# Side-chain replacements in a nanobody against a GIY-YIG protein

The target is a bacterial GIY-YIG domain-containing protein.

Target sequence: MGKTYFVYILASRKYGALYIGVTNDLVGRVYTHREELVRGQTSRYHIHSLVYFEVFEDIDEAILREKRLKKWRRAWKIELIEQGNPEWTDLYPELAAHW

Starting nanobody, numbered sequentially along the chain: AVQLQASGGGFVQPGGSLRLSCAASGFNFRLSAMGWFRQAPGKEREFVSAIIVIINITYYADSVKGRFTISRDNSKNTVYLQMNSLRAEDTATYYCARGSYSGILSFRGGGDVIVWGQGTQVTVSS

Structure prediction before any mutation:
């Protein structure tokens, strides 16, 4: 039974500021960003909406993907988000309600 | 009750097309990994395609890339498999399956499947 890791993208609004992270607890980690429980870029710029995520079983692959995405051009990140979430709907409420 | 109802199979000539449907009920469709597997007579069940419904991320077996397209309609709780350029080797019973969005990688290997649907037969022959 392997662990699950997520590479995720938060946005402040549609076409707003973007934040990319990696975690083993997607709902919990996004909750901490939404409540501004840690200092950082997301609390400074109110980057709280979950707009995209990917799933991994290997932490090294997840970290590599996160690093690659951080270096991507903004336009490419937007294309990635809009491939499955063209309206930038916040995914967190539905995920958290299931939790 | 959790149900997966697959349909759309049939007989088709090589090069033809079919569209499979899998209507889902009794669970949170949007938080699911949904997918298609197939089993030909005398062979093991193999992965065909999957989708993480909520974010529309898709996966394909190498043998079907470029020919098959998985999609979903959230308003109907339904996933589809559009099968184009069909070949004799695509002949199999096709099964719809459900897993969790977080288990997609195991799901692609046939693991952590929560529900299997009944199969629908696809026959590709001259």
């Amino acid at each position: 039974m392997g662990k699950t890791y997520f590479v995720y993208i938060l946005a402040s609004r549609k076409y707003g500021a973007l934040y990319i992270g990696v975690t083993n607890d997607l709902v919990g980690r996004v909750y901490t960003h939404r409540e501004e429980l840690v200092r950082g870029q997301t609390s400074r710029y109110h980057i709280h909406s979950l707009v995209y995520f990917e799933v991994f079983e290997d932490i090294d692959e997840a970290i590599l993907r996160e690093k690659r995405l951080k270096k991507w051009r903004r336009a490419w990140k937007i294309e990635l988000i809009e491939q499955g979430n063209p309206e930038w709907t916040d995914l967190y409420p539905e995920l958290a309600a299931h939790w | 009750a959790v149900q997966l109802q697959a349909s759309g199979g049939g007989f088709v000539q090589p090069g033809g097309s079919l569209r499979l449907s899998c209507a889902a009920s009794g669970f949170n469709f949007r938080l699911s990994a949904m997918g298609w597997f197939r089993q030909a007579p005398g062979k093991e069940r193999e992965f065909v395609s999957a989708i993480i419904v909520i974010i529309n991320i898709t996966y394909y077996a190498d043998s079907v890339k470029g020919r098959f397209t998985i999609s979903r309609d959230n308003s109907k709780n339904t996933v589809y498999l559009q099968m184009n350029s069909l070949r004799a080797e695509d002949t199999a019973t096709y099964y719809c399956a459900r897993g969790s969005y977080s288990g997609i990688l195991s799901f692609r290997g046939g693991g952590d499947v929560i529900v299997w649907g009944q199969g629908t037969q696809v026959t590709v022959s001259s």

All structures and binding effects described here come from computation rather than measurement.

## CDR1 and the target's C-terminal end

With L31G, predicted binding goes up. The binder's L31, in CDR1, rests against target L95 and H98, whereas glycine only grazes target E94 and L95. Nearby, binder N28 gains a hydrogen bond to the backbone of target E94 and a contact with target W99. Binder I55 takes over from binder I57 against target Y52, while binder Y101 and S102 lose touch with target F53 and F6, respectively. Removing the side chain may let CDR1 settle more closely against the end of the target chain. L31G becomes part of the parent sequence.

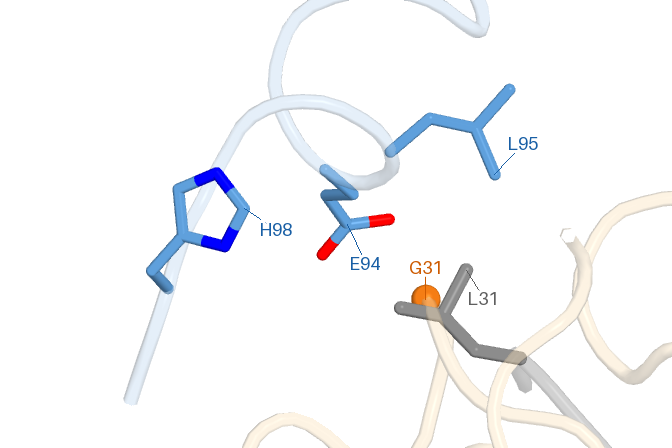
L31G beside target E94, L95 and H98, with the old side chain in gray, the new residue in orange and target residues in blue. The close-ups each come from a single predicted structure, whose polar contacts are dashed; some don't hold up in repeat predictions, and the text doesn't count them.

After N28V, the modelled affinity for the target is about the same. In the parent sequence, binder N28 hydrogen-bonds to the backbone of target E94 and A97, and both lies against target W99 and shares a backbone-to-backbone hydrogen bond with it. Valine loses these bonds but touches all three residues. Nonpolar contact plausibly makes up for the polar interactions, which have to compete with water anyway. The parent sequence keeps N28.

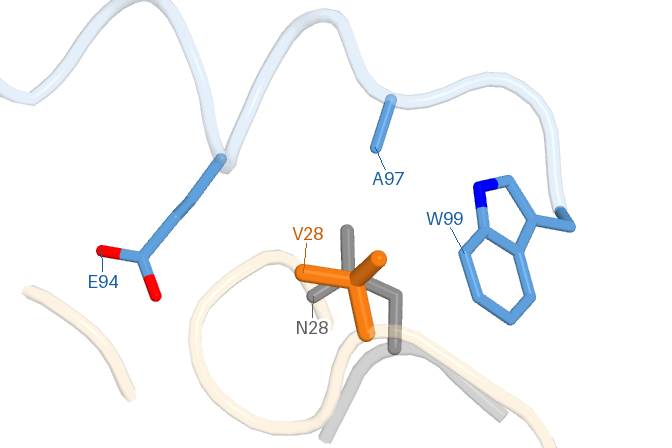
N28V with target E94, A97 and W99.

## CDR2 and the surface around target F53

The I52W mutant is predicted to be a far weaker binder than the parent sequence. The binder's I52 sits against F53, an aromatic residue on a target strand. With tryptophan here, the nanobody cannot be placed reliably on the target, so there are no new contacts to interpret. A likely reason is that the large indole ring does not fit the space that isoleucine occupies.

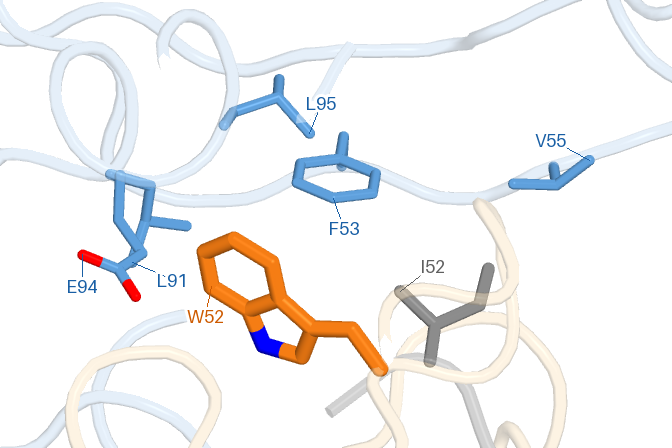
I52W with target F53, V55, L91, E94 and L95.

If I54W is tested, it is expected to come out far behind the parent sequence. The binder's I54 touches target F53, L91 and L95, spanning a hydrophobic patch formed by strand and helix residues. This tryptophan mutant also yields no trustworthy arrangement of the complex. Tryptophan is largely hydrophobic too, so its size and shape are the more probable obstacles. Neither tryptophan is carried forward.

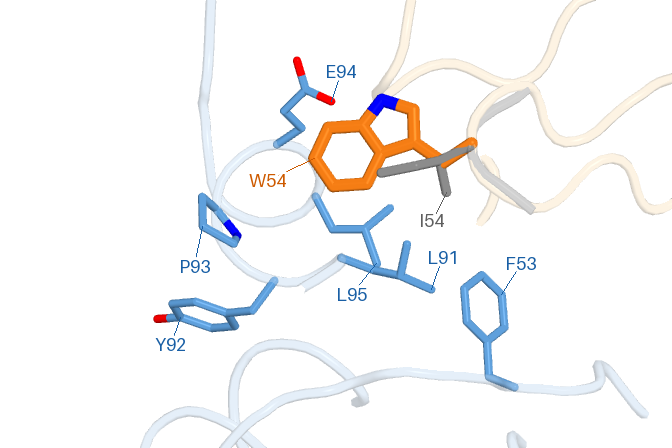
I54W laid onto the parent sequence's pose, with target F53, L91, Y92, P93, E94 and L95.

Introduced into the binder, I54L gives a computed affinity that is compromised. Leucine keeps the contacts with target L91 and L95 and adds target E94, but it no longer reaches target F53. Binder I57 also leaves that ring as binder Y101 comes into contact with it, and binder R98 loses its hydrogen bond to the backbone of target W99. Leucine and isoleucine are the same size and differ in where they branch, which suggests that this patch is sensitive to shape. I54 stays.

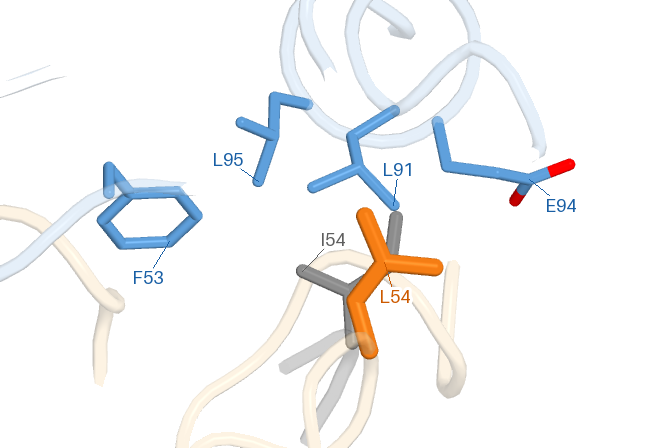
I54L with target F53, L91, E94 and L95.

## Hydrophobic side chains across the binder's loops

Introducing F27V into the binder leaves its predicted affinity essentially unchanged. The binder's F27, in CDR1, makes only glancing contact with target W99, and valine makes no lasting contact at all. Elsewhere, binder Y101 gains target F53, and binder R98 loses its bond to the backbone of target W99. The phenylalanine ring appears to add little to the interface, but removing it brings no advantage, and the parent sequence keeps it.

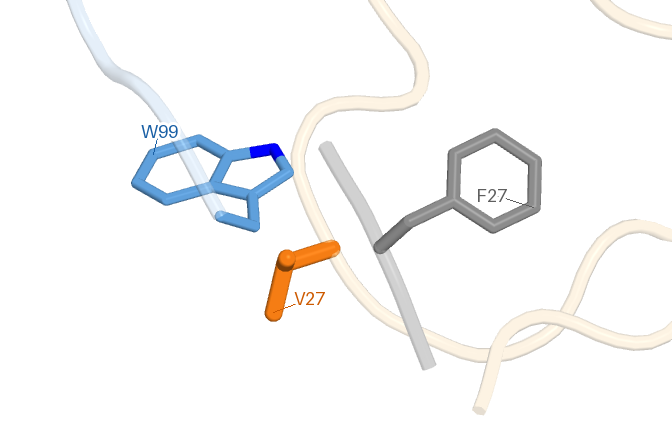
F27V with target W99.

What happens to modelled binding with I57Y is that it goes down. The binder's I57, in CDR2, leans on target F53, while the larger tyrosine finds no stable partner. Binder Y101 picks up target F53 but loses target L26, binder I55 loses target Y52, and the bond from binder R98 to target W99 disappears. A compact aliphatic side chain seems to fit beside the target's ring better than a long, flat one with a polar tip. The replacement is dropped.

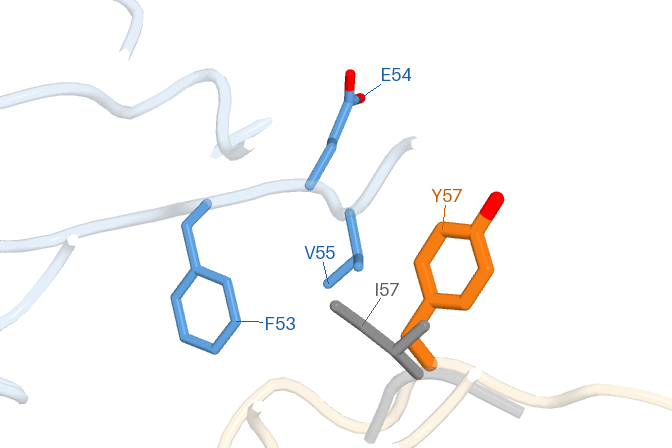
I57Y with target F53, E54 and V55.

After Y101I, the predicted affinity is lower. In the parent sequence, Y101 of CDR3 covers a hydrophobic group made of target F6, L26, V27 and L95. Isoleucine leaves all of these and touches target W99 instead. Binder N28 trades its packing against W99 for contact and a hydrogen bond with target H98, binder R98 loses its bond to W99, and binder I54 gains target E94. Isoleucine probably lacks the reach and broad face needed to cover the tyrosine's site, so Y101 is retained.

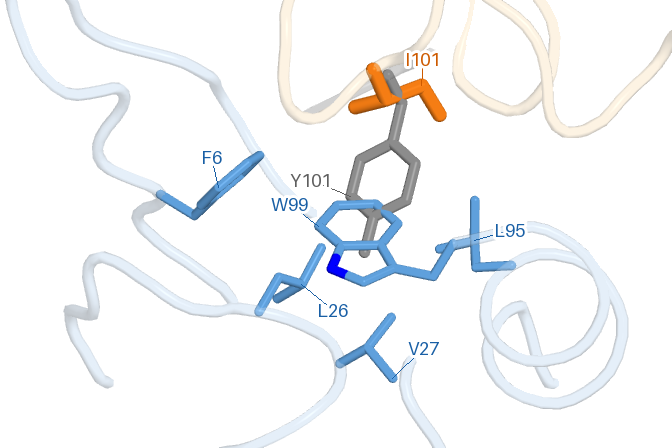
Y101I with target F6, L26, V27, L95 and W99.

The I55V mutant is computed to be a weaker binder than the parent sequence. The binder's I55, in CDR2, contacts target Y52, F53 and L91. Valine, shorter by one carbon, reaches only F53. Binder I57 also loses that ring, while binder Y101 gains it. Valine preserves the branching and nonpolar character of isoleucine, so lost reach is the simplest explanation. The parent sequence is unchanged.

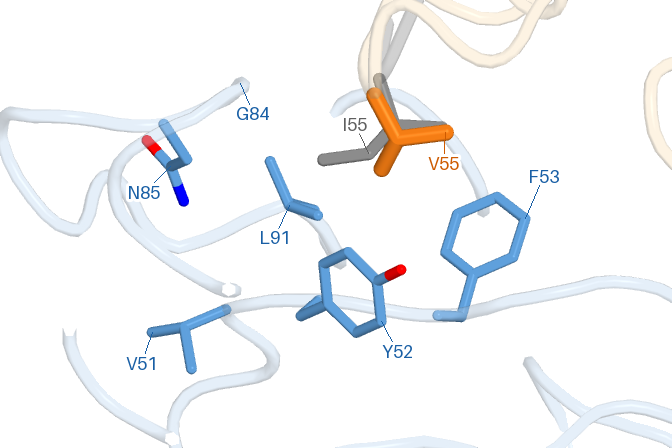
I55V with target V51, Y52, F53, G84, N85 and L91.

If I52K is tested, the prediction is that it falls far behind the parent sequence. Where the binder's isoleucine offers a nonpolar surface to target F53, lysine brings a long, charged side chain, and no dependable bound structure emerges. Burying that charge would plausibly be costly. Together with I52W, this suggests that the position needs both modest size and nonpolar character. I52 stays.

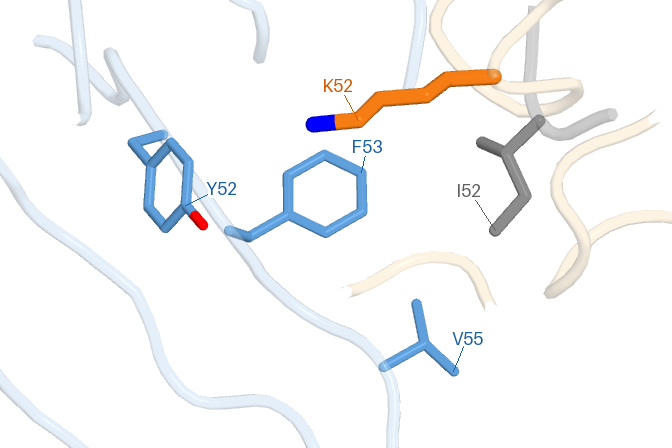
I52K with target Y52, F53 and V55.

Introduced into the binder, Y101R gives a predicted affinity that is severely compromised. The tyrosine's partners, target F6, L26, V27 and L95, are all hydrophobic, and with arginine the binder's position on the target becomes uncertain. Arginine has the length that isoleucine lacks, but these partners offer no opposite charge to balance its own. The two mutants suggest a preference for an uncharged aromatic ring, and the tyrosine remains.

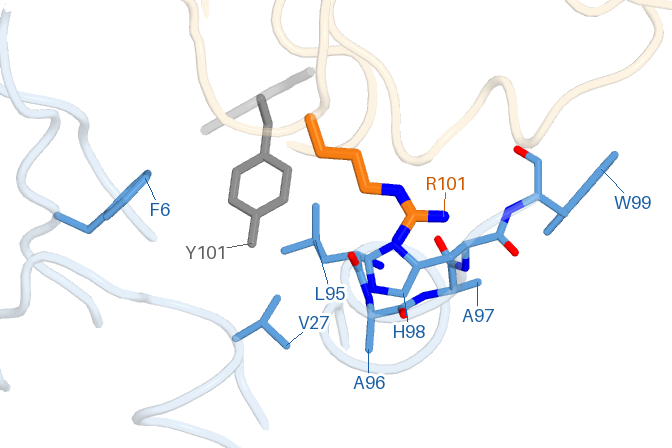
Y101R laid onto the parent sequence's pose, with target F6, V27 and L95 through W99.

## CDR2 and CDR3 along the target's strand

Introducing I55L into the binder increases its predicted affinity for the target. Leucine keeps the isoleucine's contacts with target Y52, F53 and L91 and extends to target G84, with no contacts changing elsewhere. Its branch lies farther from the backbone, which may put a methyl group into the room beside the target's glycine. This fits the result with valine, since reach seems to matter here. The same exchange lowers predicted binding at neighbouring binder position 54, so even a conservative replacement has to be judged site by site. I55L joins L31G in the parent sequence.

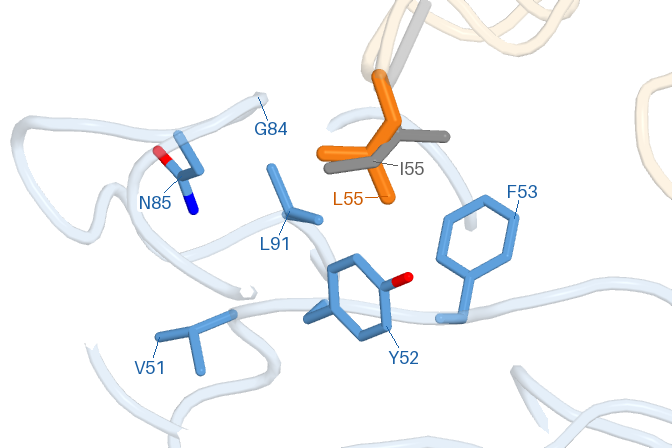
I55L with target V51, Y52, F53, G84, N85 and L91.

With L105F, computed binding goes up. The binder's L105, in CDR3, touches the target loop residues T4 and E57. Phenylalanine holds both and adds the target strand residues V55 and F56. Its broad ring probably covers nonpolar surface that leucine leaves open, and it does so at no cost to other contacts. L105F is carried forward.

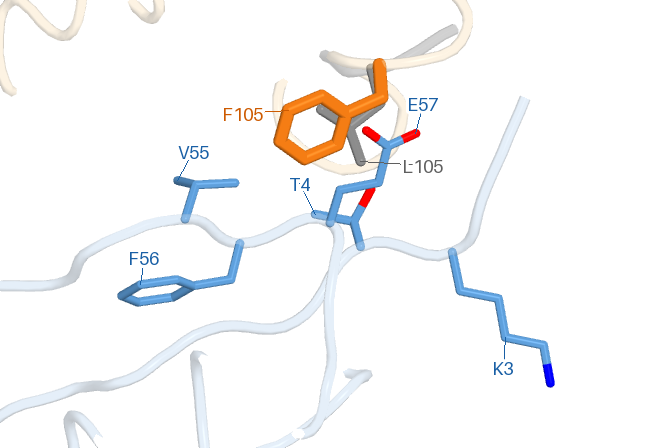
L105F with target K3, T4, V55, F56 and E57.

After Y59G, the expected affinity is far lower. The binder's Y59, in CDR2, only brushes target V55, yet the glycine mutant has no reliable placement on the target. So light a contact does not explain so large a loss. The tyrosine may support the nanobody's own structure, or glycine may make the backbone too flexible to hold CDR2 in shape. Y59 is kept.

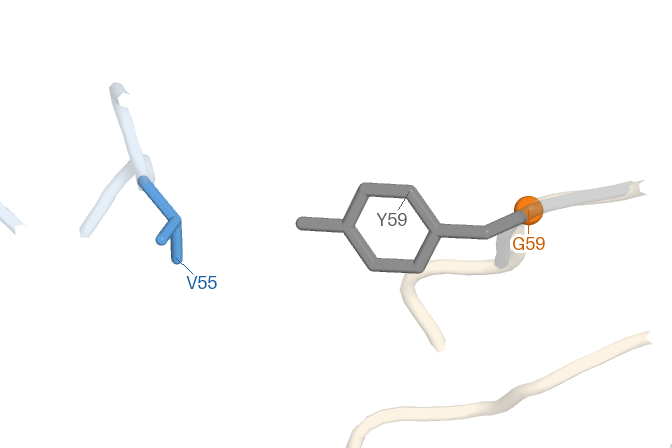
Y59G laid onto the parent sequence's pose, with target V55.

## CDR3 and CDR1 around target L95

The Y101R mutant, now made in the parent sequence carrying I55L and L105F, is again predicted to be a far weaker binder. Here binder Y101 lies against target F6, L26 and L95, and arginine once more leaves the complex without a credible structure. The added contacts at binder positions 55 and 105 apparently cannot offset exchanging the ring for a charge at this hydrophobic site. The replacement is not kept.

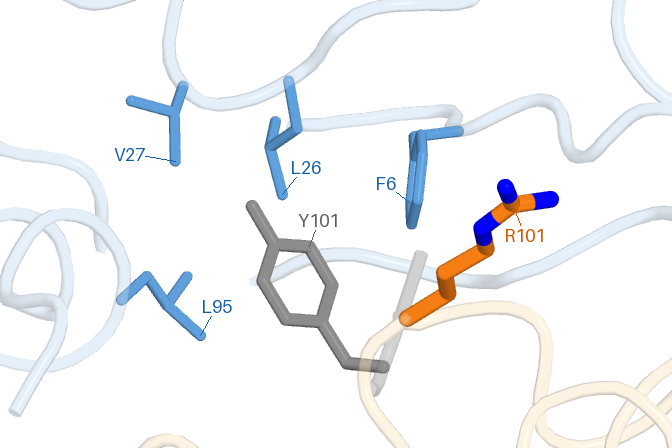
Y101R laid onto the parent sequence's pose, with target F6, L26, V27 and L95.

If G31K is tested, it is expected to come out far behind the parent sequence. The binder's G31 scarcely meets target E94 and L95, whereas lysine lies against L95 and hydrogen-bonds to the backbone of target A97 and W99. However, binder N28 loses its own bonds to A97 and W99, and binder Y101 loses target L26, although binder I52 gains target V55. The lost N28 bonds are unlikely to be the whole cause, since N28V gives them up with little predicted effect. As with the original leucine, a long side chain may crowd CDR1 against the target, and lysine adds the cost of partly burying a charge. G31 stays.

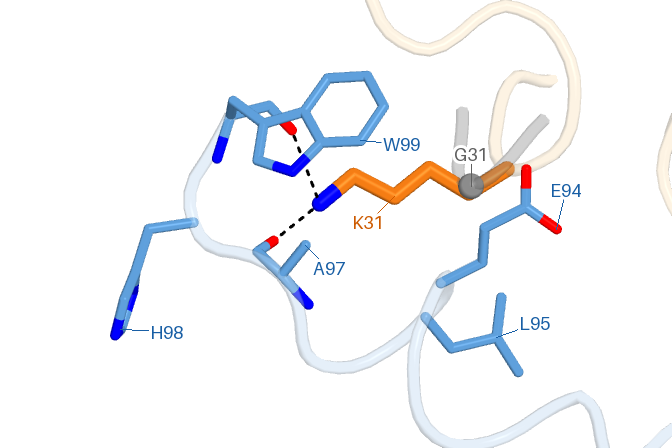
G31K with target E94, L95, A97, H98 and W99.

## The whole interface

The best design overall is L31G+I55L+L105F. It is predicted to bind far better than the starting nanobody, and its interface is modelled with confidence.

Final sequence: AVQLQASGGGFVQPGGSLRLSCAASGFNFRGSAMGWFRQAPGKEREFVSAIIVILNITYYADSVKGRFTISRDNSKNTVYLQMNSLRAEDTATYYCARGSYSGIFSFRGGGDVIVWGQGTQVTVSS

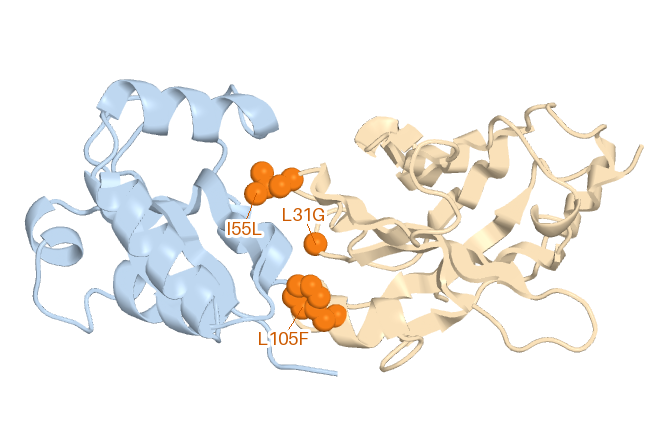
The final complex, with the target in pale blue, the binder in pale orange and the replacements L31G+I55L+L105F as orange spheres.

The predictions favor a binder that covers this target's hydrophobic surface with closely fitted side chains. Around target Y52, F53, L91 and L95, that means medium-sized aliphatic residues in CDR2: isoleucine at binder positions 52, 54 and 57, and leucine at 55, where it also reaches target G84. In CDR3 they favor aromatic rings, with binder Y101 over target F6, L26 and L95, and binder F105 across target T4, V55, F56 and E57.

In CDR1, glycine is the best of the residues tried at position 31, while positions 27 and 28 each tolerate valine. Binder R30 forms a salt bridge with target E94, and binder R98 and S102 hydrogen-bond to target W99 and T4, respectively, though no mutant directly tests these three positions.

The predictions argue against tryptophan at binder position 52 or 54, tyrosine at 57, altered branching at 54, and shorter side chains at 55 or 101. They strongly disfavor a positive charge at 31, 52 or 101. They also favor keeping binder Y59, which cannot be reduced to glycine without a large predicted loss, however lightly it touches the target.